Researcher: A proline, the only one in the site, sits where a loop meets a strand in our target, a bacterial ABM domain-containing protein.

The target is: MLVVVAVMKAKAGMEQELEKALKEMVPKVEAEKDTFVYTLHRAKKEPGKFLMYEKYTNKEALTQHSSTPYFMELFGKIGSMLDGAPVIDIYEDLVGIREKK

The starting nanobody, numbered sequentially along its chain, is: EVQLVESGGGLVQPGGSLTLSCAASGSISTPLTMAWYRQAPGKKRELVAGISIDGIKFYMDSVKGRFTISRDNAKNSVYLQMNSLRAEDTAVYYCAATIRISARTTEEYWGQGTLVTVSS

A model of the two together, with the target as the first chain:
Amino acid sequence: MLVVVAVMKAKAGMEQELEKALKEMVPKVEAEKDTFVYTLHRAKKEPGKFLMYEKYTNKEALTQHSSTPYFMELFGKIGSMLDGAPVIDIYEDLVGIREKK
Amino acid sequence: EVQLVESGGGLVQPGGSLTLSCAASGSISTPLTMAWYRQAPGKKRELVAGISIDGIKFYMDSVKGRFTISRDNAKNSVYLQMNSLRAEDTAVYYCAATIRISARTTEEYWGQGTLVTVSS
Repeated sequence: MLVVVAVMKAKAGMEQELEKALKEMVPKVEAEKDTFVYTLHRAKKEPGKFLMYEKYTNKEALTQHSSTPYFMELFGKIGSMLDGAPVIDIYEDLVGIREKK
Repeated sequence: EVQLVESGGGLVQPGGSLTLSCAASGSISTPLTMAWYRQAPGKKRELVAGISIDGIKFYMDSVKGRFTISRDNAKNSVYLQMNSLRAEDTAVYYCAATIRISARTTEEYWGQGTLVTVSS
């Protein structure tokens, strides 16, 4: 699988607005058949720094996700809230433990 | 030493087009995110468009549909095609690149800026 780590940092004073917008994105992704993980994280020691952890079947699935109307709408909304560009890093799965219940 | 060199700015009439180019050089890995920012007189610098190493593009609302970002990873270069230019697009445009310098550290590098003036 393809793993995406996207880090986003809010401008000072926009931390709660960015968090709200990112939270609202998450349920919209639920219907994507080839998106297996889409989890929003907040940095414990840095208010307004967020990490989206994402898993896709392959690059095609990632392209489909990033081509959705709601993806484009999200960035149009948050672009003025960001302190710098999102830092997007891509990984390939190697090995992991079984998902626990 | 990492250097970002921008080109393609100039004077253009409203409705016109320009292509900005930026090349990152030095002993570097392929940049992660490459982006264009702009700063108009009396305004804060703002993100215009960005593109990830894997080709994910993002734009500010006011330029969406008019500007197109692209990159060439073999040349460590990023491009901004600007169409249907308006007076409010007048600004100094800056190229930026996020580059991994260690396993846990990235740094953001900036070009010197190129002026775009949209005037009749």

Modeller: Every structure and outcome here is a computed view of the interface, not a laboratory measurement. Replaced residues belong to the binder, and the partners they touch belong to the target. Each design is compared with the best so far, the working design.

Researcher: The start has no reliable pose to supply contacts. Is I53V in CDR2, with S102T and E108R in CDR3, a gain, a loss or neutral?

Modeller: A predicted loss. Neither design docks convincingly, so contacts cannot explain it.

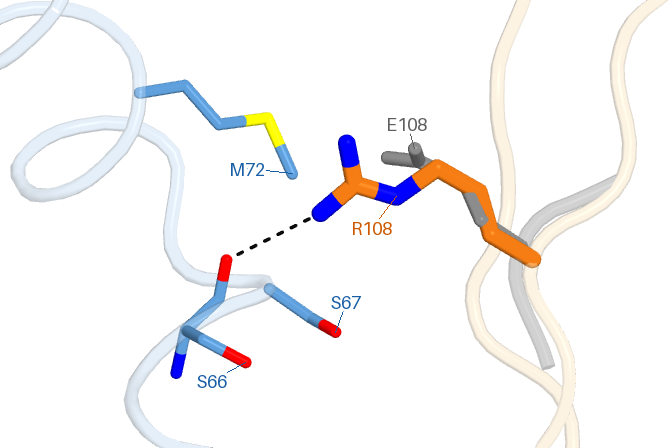
E108R near target S66, S67 and M72, with the old binder overlaid on the new pose: old side chain gray, new orange, target blue. Each close-up shows one of several predicted models, with close polar atoms joined by dashes; the text follows the consensus of the predictions, so the two can differ.

Researcher: Would T33K in CDR1 and S52M in CDR2 tighten or loosen the grip?

Modeller: Loosen it, in the prediction, again without a trustworthy pose.

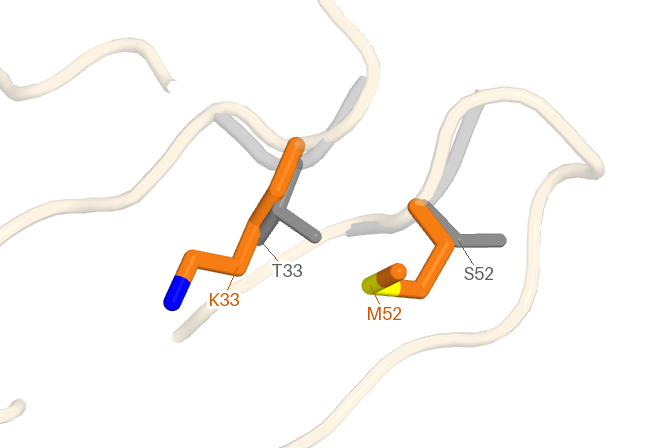
T33K and S52M, with no target residue close enough to draw.

Researcher: My colleague thinks L32K in CDR1 with F58W in CDR2 binds more poorly. Is that so?

Modeller: Yes, weaker binding is predicted, though the placement remains too uncertain to say why.

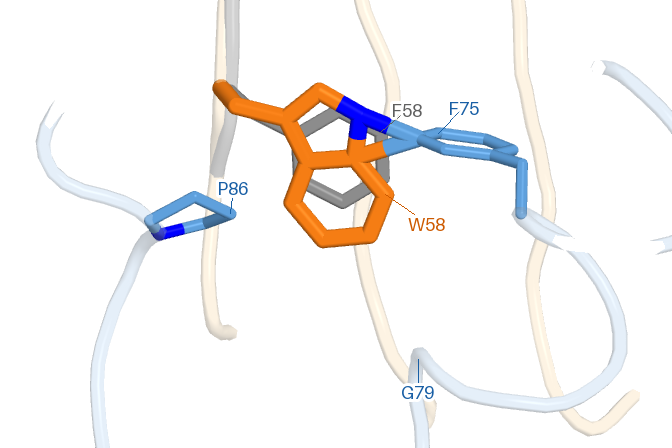
F58W near target F75, G79 and P86.

Researcher: Describe L32N, with R104G in CDR3.

Modeller: Improvement, as modelled, making this the working design. A defined pose appears: N32 rests against target V87 and hydrogen-bonds to D89 and the I88 backbone. G104 makes no lasting contact. A small amide plausibly suits this strand's exposed polar groups, though either replacement could contribute.

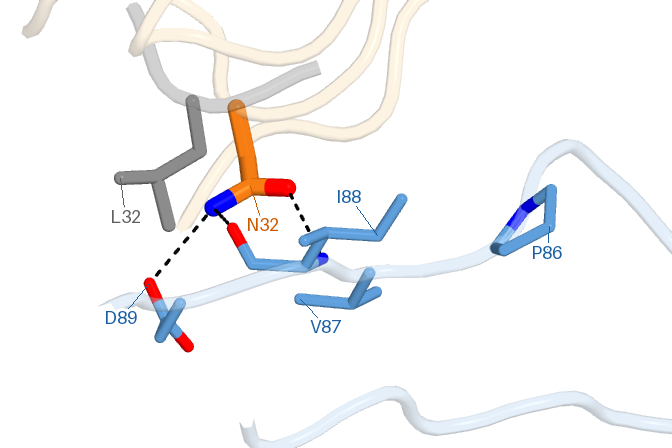
L32N beside target P86, V87, I88 and D89.

Researcher: In CDR3, T98 grazes target A85 and V87, while T105 has no steady partner. True or false: T98L with T105D strengthens binding.

Modeller: True, predicted binding improves, and both carry forward. L98 packs against A85 and V87, while D105 stays free. Closer hydrophobic contact may help here, but its effect isn't isolated.

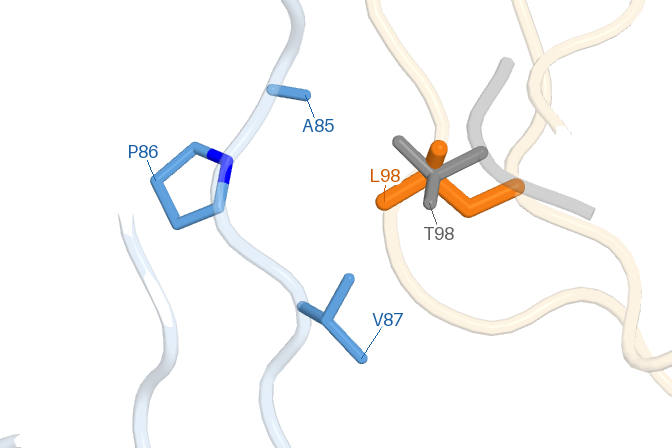
T98L beside target A85, P86 and V87.

Researcher: L98 has that packing, I99 has no stable contact, and E108 hydrogen-bonds to the target's A85 backbone. How would you label L98T, I99V and E108R together?

Modeller: A large predicted gain, giving a new working design. T98 keeps the packing and bonds to the A85 backbone, while V99 remains unengaged. R108 lies against K9, D83 and G84 and bonds to the D83 backbone, despite K9's like charge. Binder T33, Y37 and K44 gain packing, though Y37 and D54 lose hydrogen bonds. A better fit along the target loop may explain the combined effect.

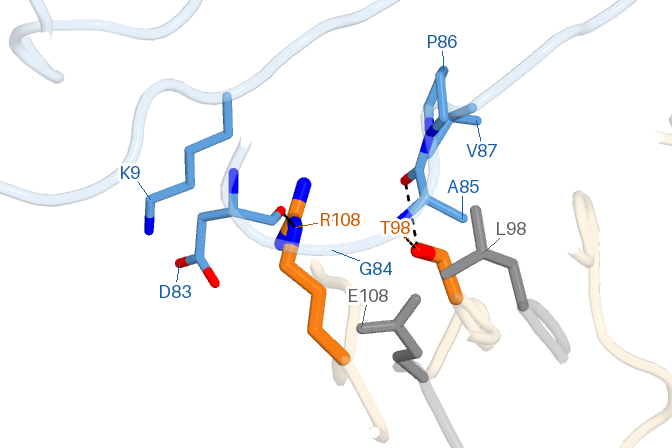
L98T and E108R with target K9 and D83 through V87.

Researcher: T33 sits against target A85 and P86, bonding to the proline's backbone. Would T33I, with R108K at the D83 contact, tighten or loosen the grip?

Modeller: Loosen it greatly, the model suggests, leaving no credible pose. Losing threonine's hydroxyl is one possible cause.

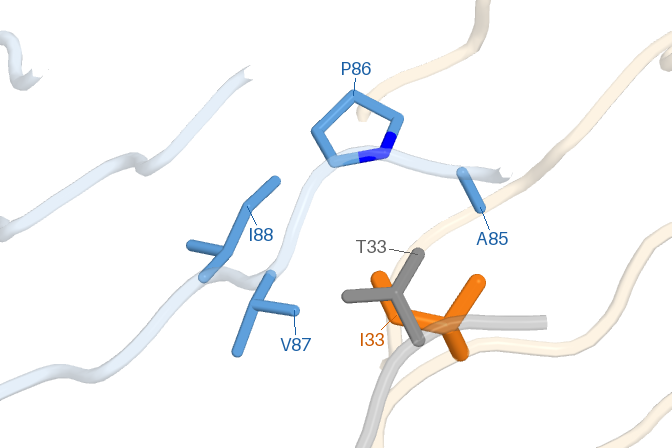
T33I beside target A85 through I88.

Researcher: N32F and T33M replace the hydrogen-bonding partners of target P86, I88 and D89. Is my colleague justified in expecting poorer binding?

Modeller: Yes, predicted binding is far poorer, with no dependable pose. Both side chains are larger and lack the polar groups that probably secure CDR1.

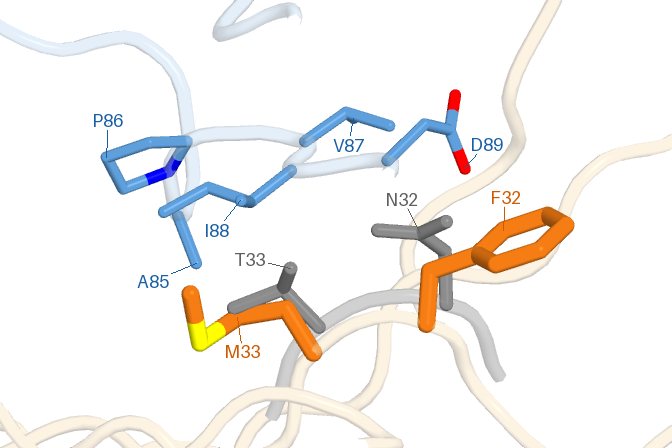
N32F and T33M beside target A85 through D89.

Researcher: F58 nestles among target S66, F71, F75 and I88, and T98 bonds to A85. A verdict on the effect of F58Y with T98V?

Modeller: None, or nearly so, by prediction, and the working design stays. Both retain their packing partners. V98 loses the hydrogen bond, suggesting that bond is dispensable.

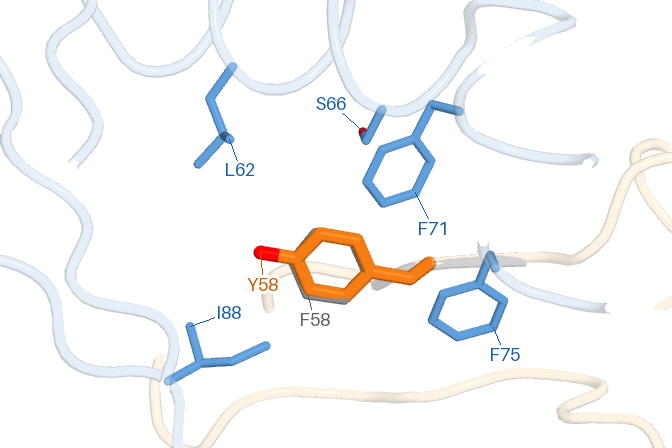
F58Y among target L62, S66, F71, F75 and I88.

Researcher: S52 touches target I88, and R108 meets K9, D83 and G84. True or false: S52I with R108K strengthens binding.

Modeller: False; computed binding is essentially unchanged, so neither is kept. I52 also reaches I90, while K108 keeps only the D83 and G84 packing. Lysine seems tolerable, which points to T33I in the earlier pair.

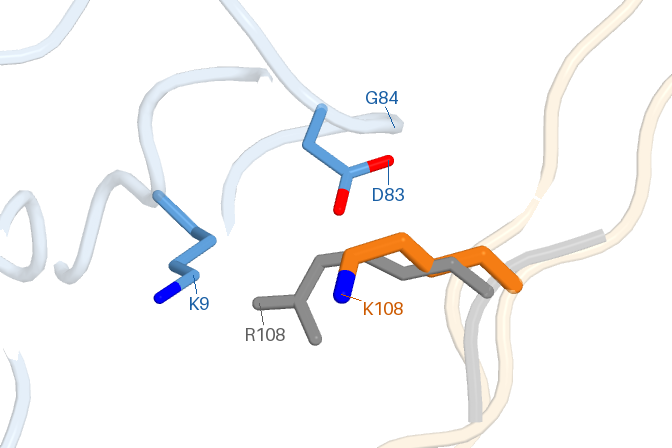
R108K near target K9, D83 and G84.

Researcher: R100 in CDR3 forms a salt bridge with target D89, while T33 and R108 hold the loop. Gain, loss or neutral for T33F, R100Y and R108M?

Modeller: A large predicted loss, without a settled pose. Removing hydrogen bonds and the salt bridge could both matter, but the blame can't be divided.

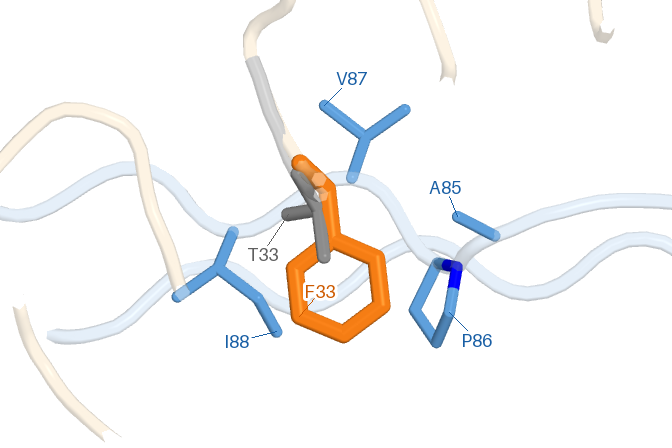
T33F overlaid on the earlier pose, beside target A85 through I88.

Researcher: F58 sits against the target's aromatic patch, Y59 brushes M72 and F75, and G104 brushes K49. Would F58M, Y59F and G104Y tighten or loosen things?

Modeller: Likely neither, as modelled, and none carries forward. M58 retains F71, F75 and I88, while the other two stay peripheral. A flexible hydrophobic chain can apparently stand in for the ring.

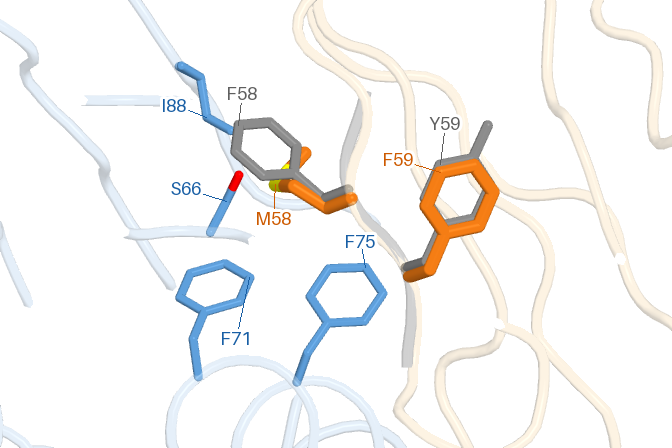
F58M and Y59F with target S66, F71, F75 and I88.

Researcher: Y59Q changes that light contact, and R108D changes the partner of target K9 and D83. My colleague expects weaker binding. Your opinion?

Modeller: Much weaker, the prediction agrees. Q59 stays peripheral. D108 forms a salt bridge with K9 but loses the loop packing and sits near negative D83. Binder Y37 and R45 lose contacts too. Aspartate may be too short, although Y59Q could contribute.

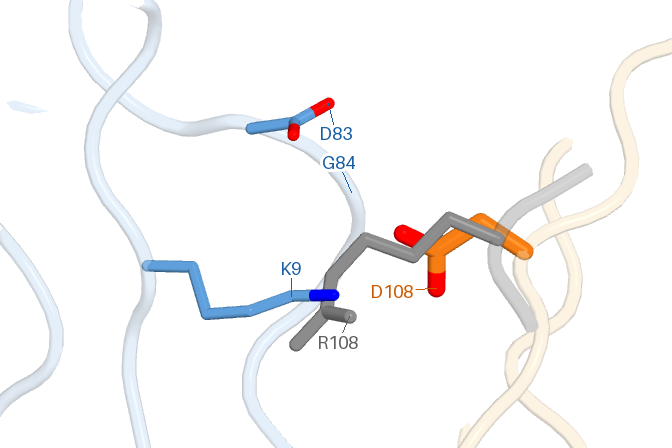
R108D near target K9, D83 and G84.

Researcher: And, the effect of F58L with R108E, at those same aromatic and loop contacts?

Modeller: None to speak of in the model, so the working design stands. L58 retains F71 and F75. E108 pairs with K9 and still packs against D83 and G84, suggesting that reach matters more than charge.

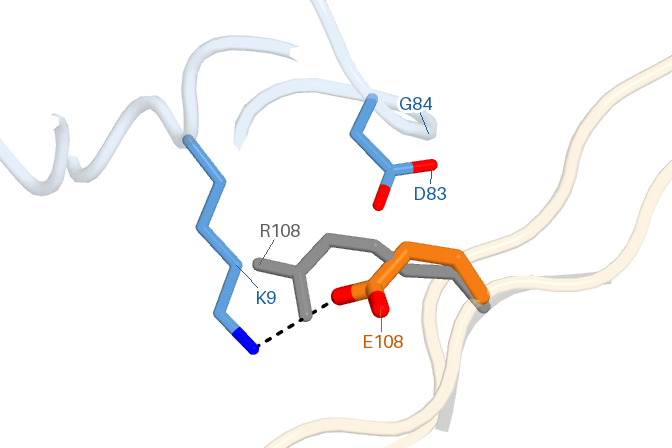
R108E near target K9, D83 and G84.

Researcher: In CDR1, N32 bonds to the target strand and A35 skims A85. True or false: N32L with A35W strengthens binding.

Modeller: False; predicted binding is far weaker and the pose uncertain. Leucine cannot make the amide's bonds, and tryptophan may crowd the interface.

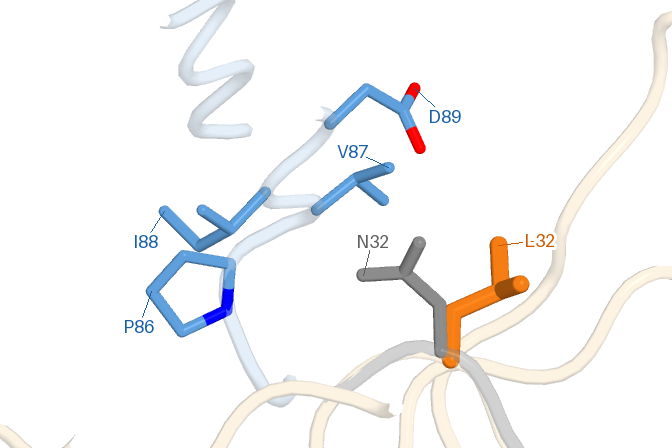
N32L overlaid on the earlier pose, beside target P86 through D89.

Researcher: In CDR2, D54 touches target I90, and F58 the patch around F75. How do you label D54Y with F58L?

Modeller: A large computed loss. The binder shifts: Y54 meets I88, D89 and I90, L58 meets F75 and P86, and binder T33 loses its packing. Since F58L is tolerated alongside R108E, the bulky tyrosine is the likelier cause.

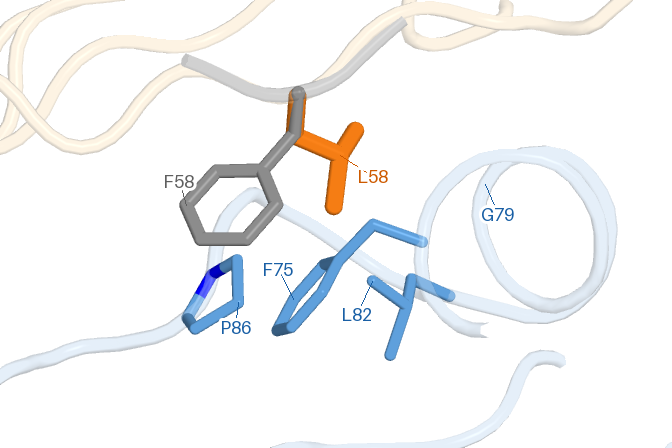
F58L with target F75, G79, L82 and P86.

Researcher: S52 touches target I88, R100 pairs with D89, and R108 bonds to D83. What do S52T, R100S and R108H do to the grip?

Modeller: Loosen it sharply, by prediction, with no clear docking. The shorter residues at 100 and 108 may forfeit the salt bridge and loop contacts.

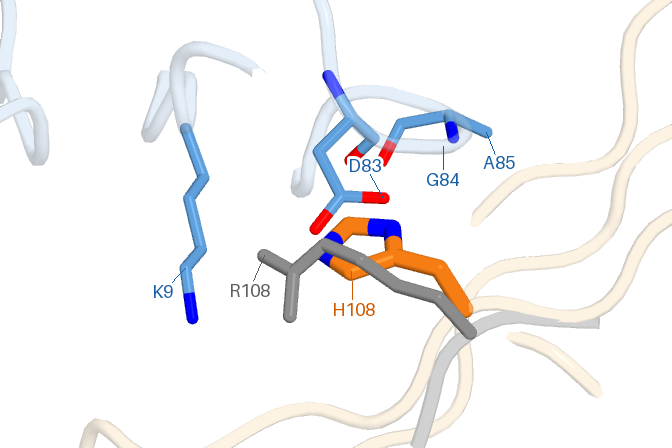
R108H overlaid on the earlier pose, near target K9, D83, G84 and A85.

Researcher: N32W and T33W replace the contacts along target A85 through D89. Does this design bind more poorly, as my colleague thinks?

Modeller: Yes, far more poorly in the model, which finds no convincing pose. Two large rings probably cannot fit where small polar groups meet the backbone.

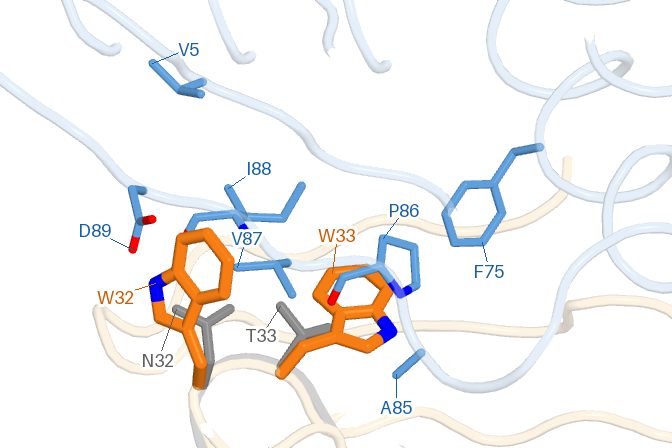
N32W and T33W overlaid on the earlier pose, with target V5, F75 and A85 through D89.

Researcher: A97 in CDR3 grazes target A85, and R108 lies along K9, D83 and G84. A verdict on A97V with R108Q?

Modeller: Decline, predicted to be steep. V97 has no steady partner, Q108 holds only G84, and the pose moves, costing binder N32 its strand contacts. Either replacement might drive that shift.

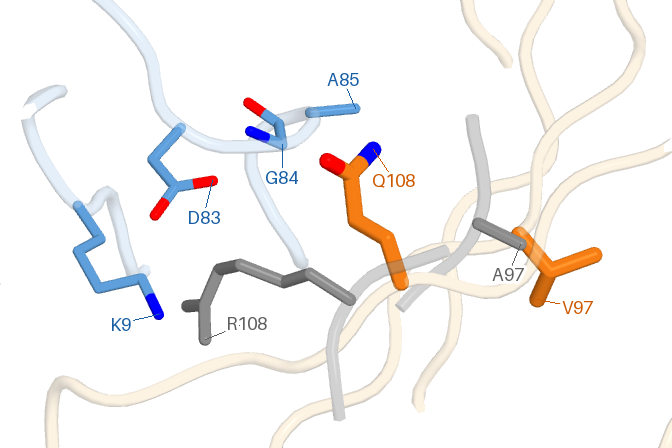
R108Q and A97V near target K9, D83, G84 and A85.

Researcher: Which design is best overall?

Modeller: The one carrying L32N, I99V, R104G, T105D and E108R, predicted to bind far better than the start: EVQLVESGGGLVQPGGSLTLSCAASGSISTPNTMAWYRQAPGKKRELVAGISIDGIKFYMDSVKGRFTISRDNAKNSVYLQMNSLRAEDTAVYYCAATVRISAGDTERYWGQGTLVTVSS

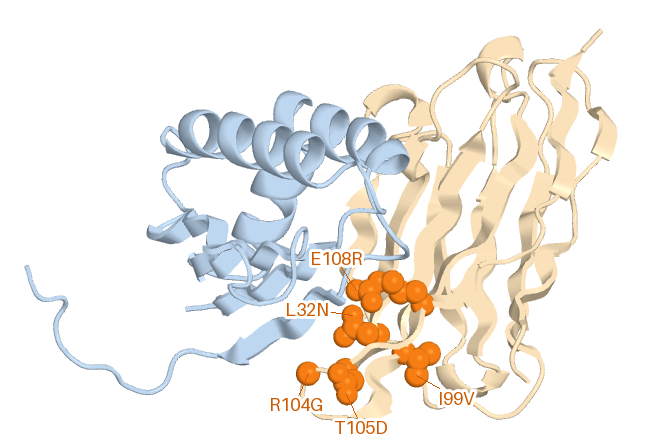
The final complex, target pale blue and binder pale orange, with side chains that differ from the start as orange spheres.

Researcher: What does this target want from a binder?

Modeller: The predictions favor small polar side chains, binder N32 and T33, hydrogen-bonding to the backbone around target P86 and I88, with binder R100 pairing with target D89. Binder position 58 suits a hydrophobic or aromatic residue against target F71 and F75, and position 98 accepts threonine or valine. At 108, arginine, lysine or glutamate can lie along target D83 and G84. Framework Y37 and R45 add backbone hydrogen bonds nearby.

These preferences are inferred from combined replacements, but they argue against bulky or hydrophobic residues at 32 and 33, against giving up R100, and against gaining a local contact at the cost of the fit along the target's loop and strand.